# Design review of a nanobody against a DUF2147 domain-containing protein

The starting design is a 126-residue nanobody that sits against its target, a DUF2147 domain-containing protein from Pseudomonadota, using all three CDR loops.

Target sequence: MACTKTLVIAISAALLAAPPAFAQGAGEPTGVWLTQSGDARVKVSKCGGGICGVIVGLKEPIDQATGKPQVDDKNPDPALKKRPMIGLPLFSGMQPASPNKWSGQIYNADDGSSYASTVSLAGPDTLRVEGCVGALCGGENWTRVGR

Starting nanobody: EVQLVESGGGVVQPGGSLRLSCAASGFPIVLHYLYWYRQAAGIERELIASIARNGRTEYVKSVKGRFTISRDNSENTMYLQMNSLRAEDTGLYYCAKTQSEVPLPNLIVDEDLLYWGQGTLVTVSS

Folding the sequences together gives this model.
């Protein structure tokens, strides 16, 4: 007559907790990112203790109405209206706000305005980019397409 | 749930006026680029007016000076004031918005990626 109950529960799995994702190459904000619509590629690089973002490619590099390369023609400053869209700074020196998150301003070439913005790594190949109008914020995800 | 509901269409004589409304729910309109389109019978849907997040407006030549797009962010509603109406303004009028809340770098609109309302009919008849 066996009176021994064998408890098969053995393993506290707490020991296999992975290090924080950033410690194991969880991803860096730097690289080339495709906007959610696919209309632009943005190169993100380190600058001044933060990150900078510059348009490096467009789905439609030629303005169909003019037959010429796209320019920053919605900019309210006449001196800036003719600068090329490719090479355009979207954000310059967003500063670290918390782990995997930067804050600053993003330029919107569609209306010529800048908006308060956050950029965060949502995964190794996903960059969450948000812009705010006053207290209301919305955003999109950018997909890594290059280093 | 995201919805756009147009209203204010009807029958009007040439030279008359109408005010269309586009009531939005499920999202704040201030975060989006917003559009008015129209479709006459047998013709492709055409863009006629837009309003950007910062309030900047644009119009096609055929309506510029006669139509005014506006929005009321507190009522979450976009409007189209249509004055000096003509027979060629007859058609089904739609409001639309972008899917993205972060600005795009160009003004070429992919209509397959817009979110559309159901439309409101405007008839300009003598």
């Amino acid at each position: 007559m066996a009176c021994t109950k064998t408890l098969v529960i053995a393993i506290s799995a707490a020991l296999l907790a992975a290090p924080p994702a950033f410690a194991q190459g969880a991803g860096e904000p730097t690289g080339v990112w495709l906007t959610q619509s696919g209309d632009a590629r943005v190169k993100v690089s380190k600058c001044g203790g933060g990150i900078c973002g510059v348009i490096v490619g467009l789905k439609e590099p030629i303005d169909q109405a003019t037959g010429k390369p796209q320019v920053d023609d919605k900019n309210p400053d006449p001196a800036l209206k003719k600068r090329p869209m490719i090479g355009l700074p979207l954000f310059s020196g967003m500063q670290p706000a918390s782990p995997n998150k930067w804050s600053g301003q993003i330029y919107n070439a569609d209306d010529g305005s800048s908006y308060a913005s956050t950029v965060s790594l949502a995964g190794p190949d996903t960059l969450r980019v948000e812009g705010c109008v006053g207290a209301l914020c919305g955003g999109e995800n950018w997909t890594r397409v290059g280093r | 749930e995201v919805q756009l509901v147009e209203s204010g269409g009807g029958v009007v004589q040439p030279g008359g006026s109408l005010r269309l409304s586009c009531a939005a729910s499920g999202f704040p309109i201030v975060l989006h680029y917003l559009y008015w389109y129209r479709q006459a019978a047998g013709i492709e849907r055409e863009l006629i007016a837009s309003i950007a997040r910062n309030g900047r407006t644009e119009y096609v030549k055929s309506v510029k000076g006669r139509f005014t797009i506006s929005r009321d962010n507190s009522e979450n509603t976009m409007y189209l004031q249509m004055n000096s109406l003509r027979a060629e303004d007859t058609g089904l009028y739609y409001c639309a918005k972008t899917q993205s809340e972060v600005p795009l770098p160009n003004l070429i609109v992919d209509e397959d990626l817009l979110y559309w309302g159901q439309g409101t009919l405007v008839t300009v008849s003598s």

All structures and statements about binding here come from computation, not experiment.

In CDR1, binder P28, V30 and L31 cover a hydrophobic patch formed by target V133 and L136, while Y33 rests on target D110. In CDR2, N54 hydrogen bonds to target S113 and the D111 backbone, R56 lies against target K74, and E58 forms a salt bridge with that lysine. In CDR3, S100, E101 and V102 follow the target strand from G138 to E140, and P103, N106 and I108 meet target N108, D110 and E60, respectively. Each mutant is compared with the parent, meaning the best design at that point.

1. P28->N leaves predicted affinity about the same. In CDR1, asparagine lies against target L136 just as proline does, which suggests that this contact does not depend on the proline ring. The starting design remains the parent.

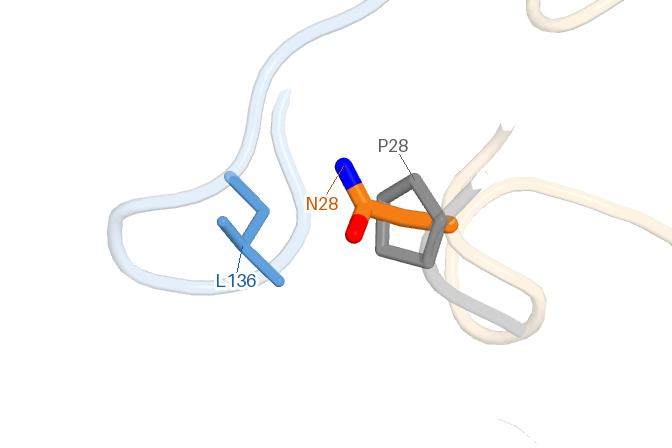
P28->N beside target L136, with the old side chain in gray, the new one in orange and the target in blue. Only one of the repeated predictions is pictured each time, with dashes for its possible hydrogen bonds; the text counts only contacts that most of the models share.

2. With P105->V, predicted affinity rises. The CDR3 proline only grazes target D39, I55, A109 and D110, whereas valine settles against A40 and I55. Its branched hydrocarbon probably fills this nonpolar spot better. Elsewhere, binder R53 gains a salt bridge with target D111, binder E101 closes onto target G139, and binder R56 approaches the similarly charged target K81. This mutant becomes the parent.

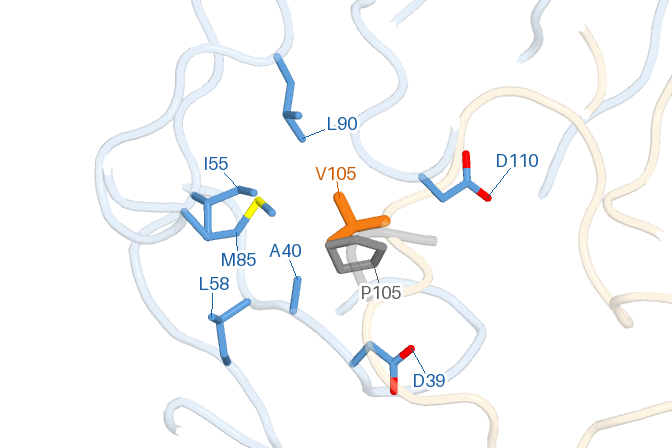
P105->V among target D39, A40, I55, L58, M85, L90 and D110.

3. Predicted affinity falls with L107->F. The CDR3 leucine touches target L58, Q70 and M85. Phenylalanine keeps L58 and M85 but trades Q70 for I55 and A109. Binder V102 also picks up target E130, while binder E101 loses its packing against target G139. The larger ring may displace the loop, though the contacts give no clear cause. L107 stays.

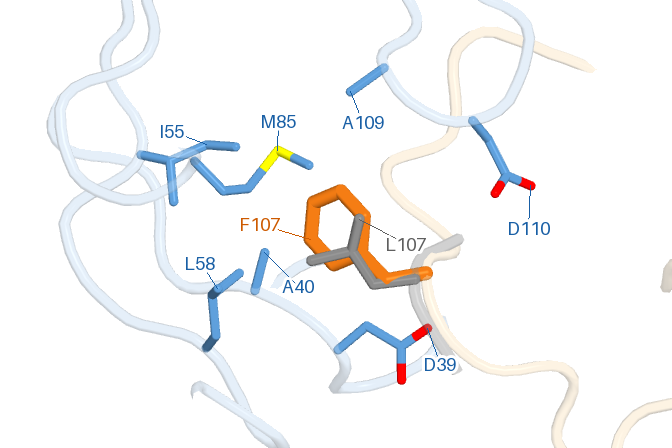
L107->F with nearby target residues, including I55, L58, M85 and A109.

4. N54->Y makes predicted affinity fall sharply. In the parent, this CDR2 asparagine rests on target D111 and hydrogen bonds to its backbone and to S113. The mutant cannot be placed reliably on the target, so its contacts are unknown. Tyrosine is probably too large to reproduce the close polar fit of a short amide, and the mutation is dropped.

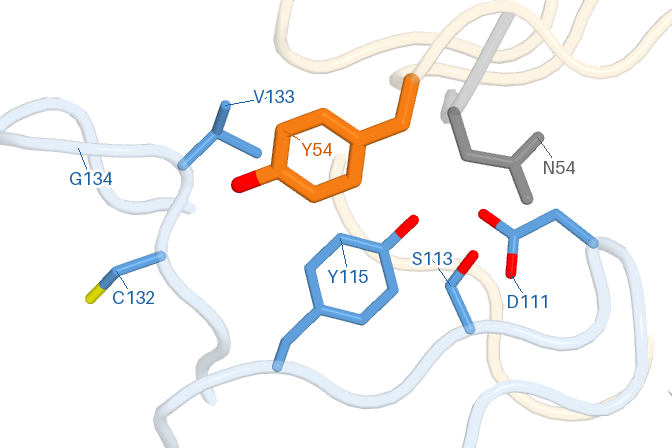
N54->Y near target D111, S113, Y115 and V133.

5. Predicted affinity falls when the mutation is N54->Q, though less than with tyrosine. Glutamine still touches target D111 but loses the hydrogen bonds to its backbone and to S113. Binder V30 also leaves target V133, while the binder V105 backbone gains a hydrogen bond to target S37. An extra methylene seems enough to put the amide out of register. The parent keeps N54.

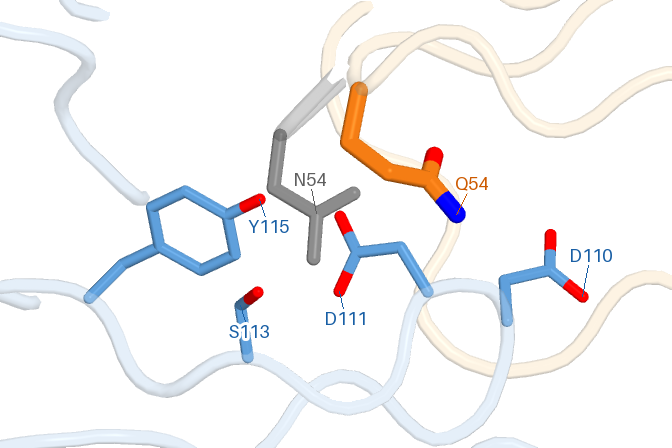
N54->Q alongside target D110, D111, S113 and Y115.

6. After Y33->H, predicted affinity is essentially unchanged. The CDR1 tyrosine leans on target D110, which the smaller histidine scarcely reaches, and binder P28 regains contact with target L136. Tyrosine's packing against the aspartate appears to contribute little, and a mostly neutral histidine would offer little attraction in its place. The mutation is not carried forward.

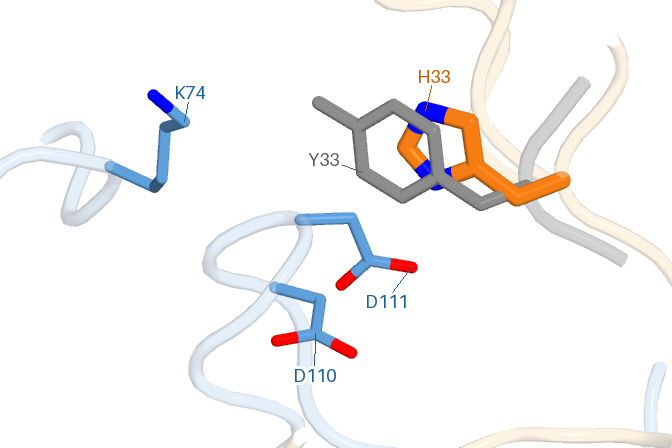
Y33->H with target K74, D110 and D111.

7. R56->E brings a fall in predicted affinity. The CDR2 arginine lies along target K74 and hydrogen bonds to its backbone, although it is also near the positive K81. Glutamate removes that like-charge pairing but gives up the K74 contacts and only brushes target D111. Arginine's reach and hydrogen bond donation apparently outweigh any repulsion, and R56 stays.

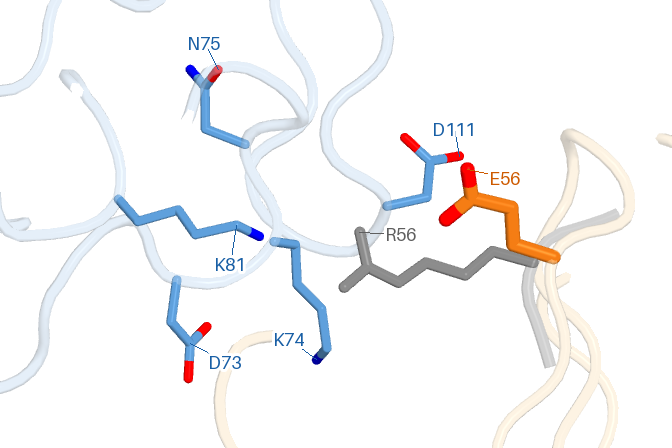
R56->E amid target D73, K74, N75, K81 and D111.

8. Predicted affinity falls steeply with L104->R. This CDR3 leucine makes only glancing contact with target N108, A109, D110 and E140, and the mutant has no dependable modelled position. Such light contacts do not explain so large a loss. One possibility is that a long, charged side chain cannot fit here without disturbing the loop, even with acidic target residues nearby. Leucine is retained.

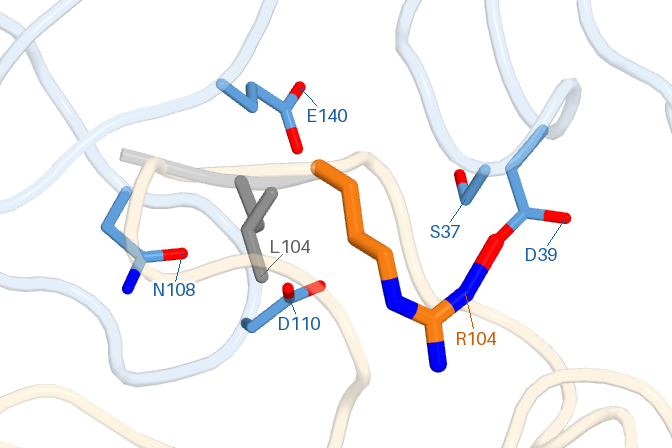
L104->R near target S37, D39, N108, D110 and E140.

9. L31->Y produces a large fall in predicted affinity. The CDR1 leucine sits across target V133 and L136, a natural match of aliphatic side chains. With tyrosine, no trustworthy arrangement of the complex emerges. The patch may lack room for a longer, rigid ring or a partner for its hydroxyl. The parent keeps L31.

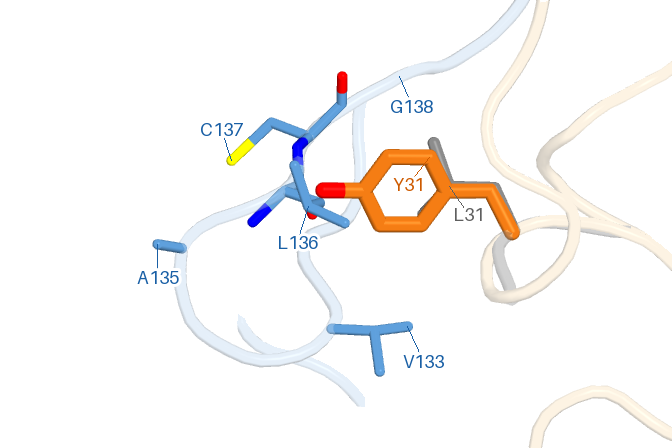
L31->Y laid onto the parent's pose, with target V133, A135, L136, C137 and G138.

10. With E101->N, predicted affinity falls far below the parent's. The CDR3 glutamate lies over target G138 and G139 and hydrogen bonds to the G139 backbone, while the mutant's placement is uncertain. Glycines leave a strand's backbone accessible, and a shorter, neutral side chain may engage it less well than glutamate does. The mutation is set aside.

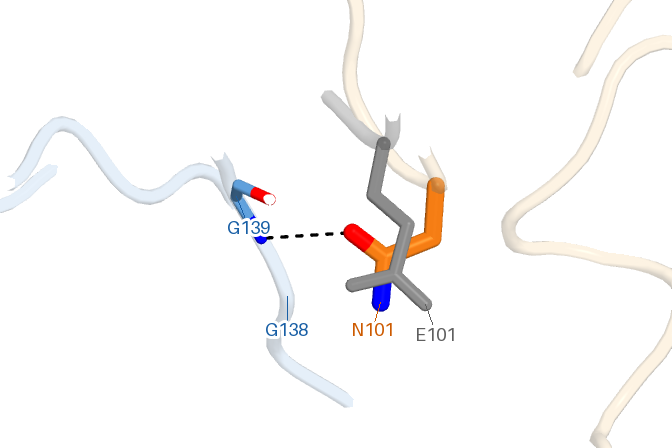
E101->N beside target G138 and G139.

11. E101->Q also sends predicted affinity sharply down. Again no reliable complex is available to compare with the parent's contacts at target G138 and G139. Glutamine matches glutamate in length, so reach alone cannot account for both mutants. The carboxylate itself seems to matter, perhaps as a stronger hydrogen bond acceptor, since it makes no salt bridge with the target. E101 stays.

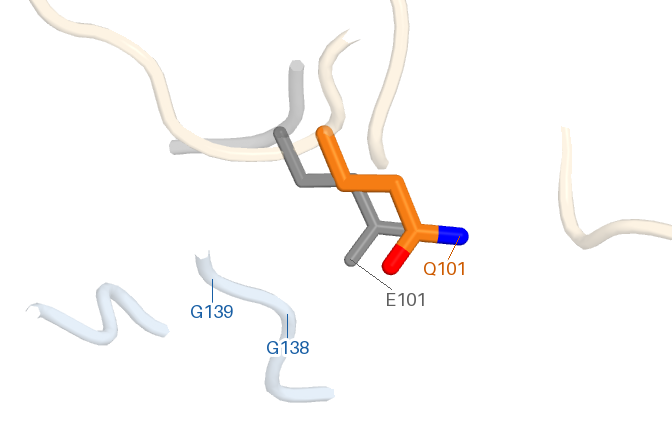
E101->Q beside target G138 and G139.

12. Predicted affinity rises with Y33->K. Where tyrosine simply rests on target D110, lysine forms a salt bridge with it. A full positive charge is the likely benefit, which fits the lack of change with histidine. Binder P28 regains target L136, while binder E101 and V102 lose packing against target G139 and G131, respectively. This mutant, carrying V105 and K33, becomes the parent.

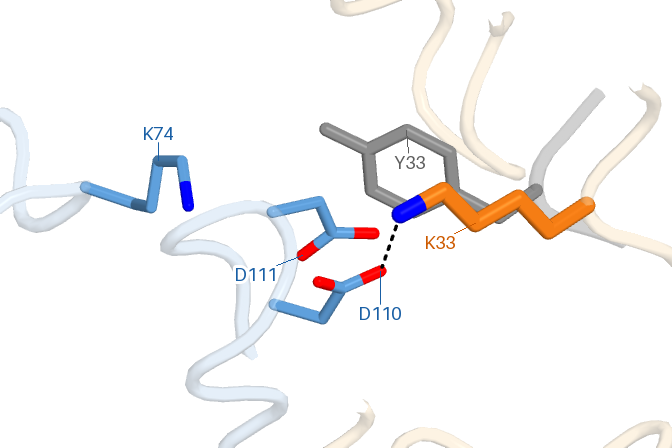
Y33->K with target K74, D110 and D111.

13. R53->I gives a large rise in predicted affinity. In this parent, the CDR2 arginine lies against target Y115 and no longer shows its salt bridge with D111. Isoleucine keeps the Y115 contact, and a compact nonpolar group plausibly suits that ring better. The binder N54 backbone gains a hydrogen bond to target D111. Binder E101 gains packing and a main-chain hydrogen bond with target G139, which binder V102 releases. Better seating of these loops may therefore contribute. The mutant becomes the parent.

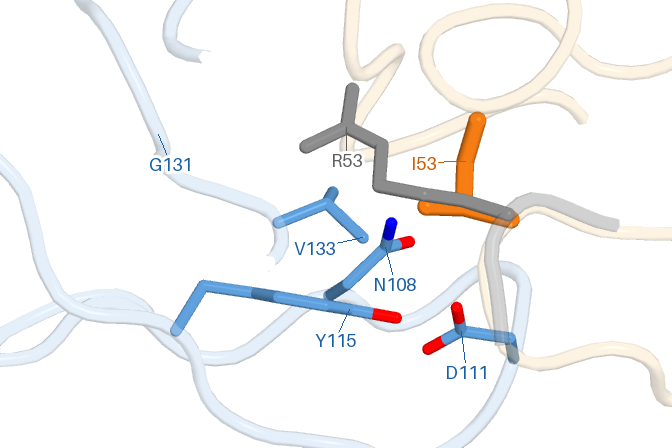
R53->I among target N108, D111, Y115, G131 and V133.

14. Predicted affinity holds about steady with P28->W. Tryptophan touches target L136 as proline does, and binder L31 adds a contact with target C137. Since proline, asparagine and tryptophan fare alike, this CDR1 position seems tolerant of both size and polarity. The parent is unchanged.

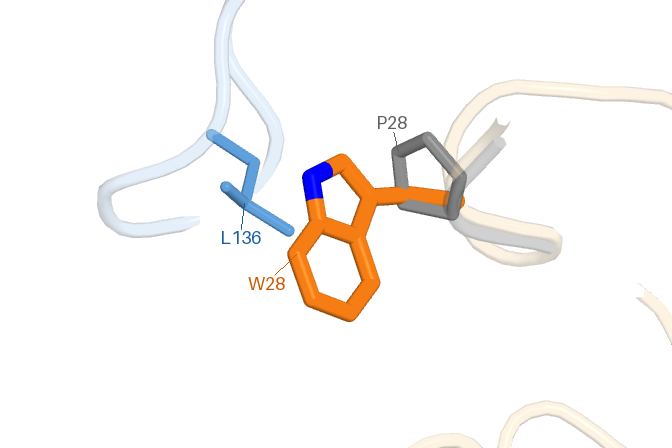
P28->W beside target L136.

15. L113->Q makes no appreciable difference to predicted affinity. The CDR3 leucine rests on target S37, and glutamine keeps that contact while adding a hydrogen bond to the S37 backbone. The new bond may only repay the cost of removing water from the amide. L113 stays.

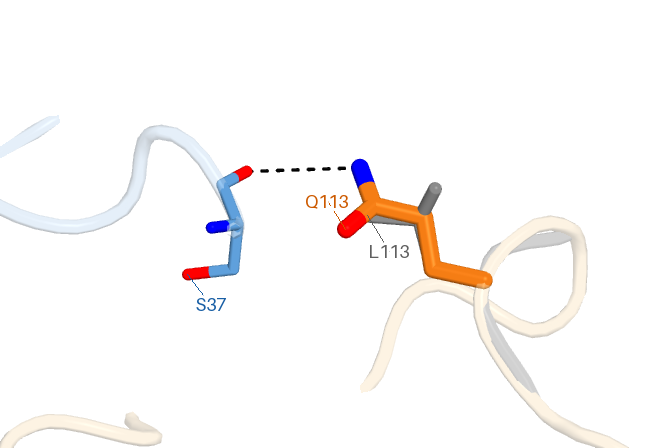
L113->Q beside target S37.

The best design overall is mutant 13, which carries Y33->K + R53->I + P105->V. Its predicted affinity is far above that of the starting design, and its interface is modelled with confidence.

Final nanobody: EVQLVESGGGVVQPGGSLRLSCAASGFPIVLHKLYWYRQAAGIERELIASIAINGRTEYVKSVKGRFTISRDNSENTMYLQMNSLRAEDTGLYYCAKTQSEVPLVNLIVDEDLLYWGQGTLVTVSS

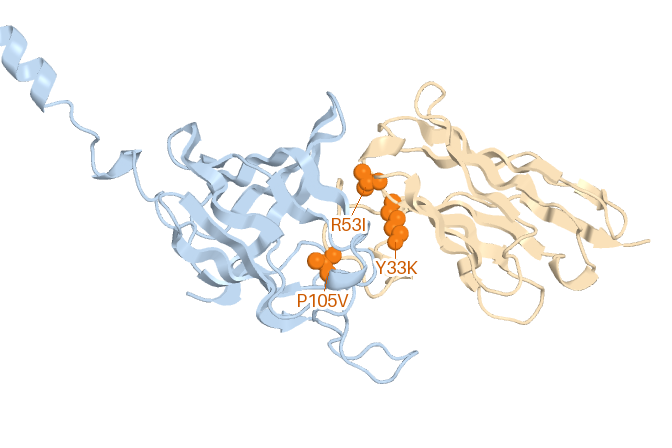
The whole final complex, with the target in pale blue, the binder in pale orange and the side chains from Y33->K + R53->I + P105->V as orange spheres.

Against this target, the predictions favor aliphatic side chains of modest size at the nonpolar contacts: binder L31 on target V133 and L136, I53 on target Y115, V105 on target A40, and L107 on target L58. Binder L104 belongs with them. In the final complex it nestles against target I106, N108 and W142, and its backbone hydrogen bonds to that of target A109 and D110.

At the polar contacts, the predictions favor a particular length and charge. They call for lysine at binder position 33 to pair with target D110, asparagine at 54 for target D111 and S113, arginine at 56 along target K74, and glutamate at 101 over target G138 and G139. Binder E58 and S100 also engage target K74 and E140, though no mutant tests their worth.

The changes to avoid, on these predictions, are aromatic replacements at binder positions 31, 54 and 107, a longer amide at 54, a neutral amide at 101, an acid at 56 and arginine at 104. Binder positions 28 and 113 accept the substitutions tried, with no clear predicted gain or loss.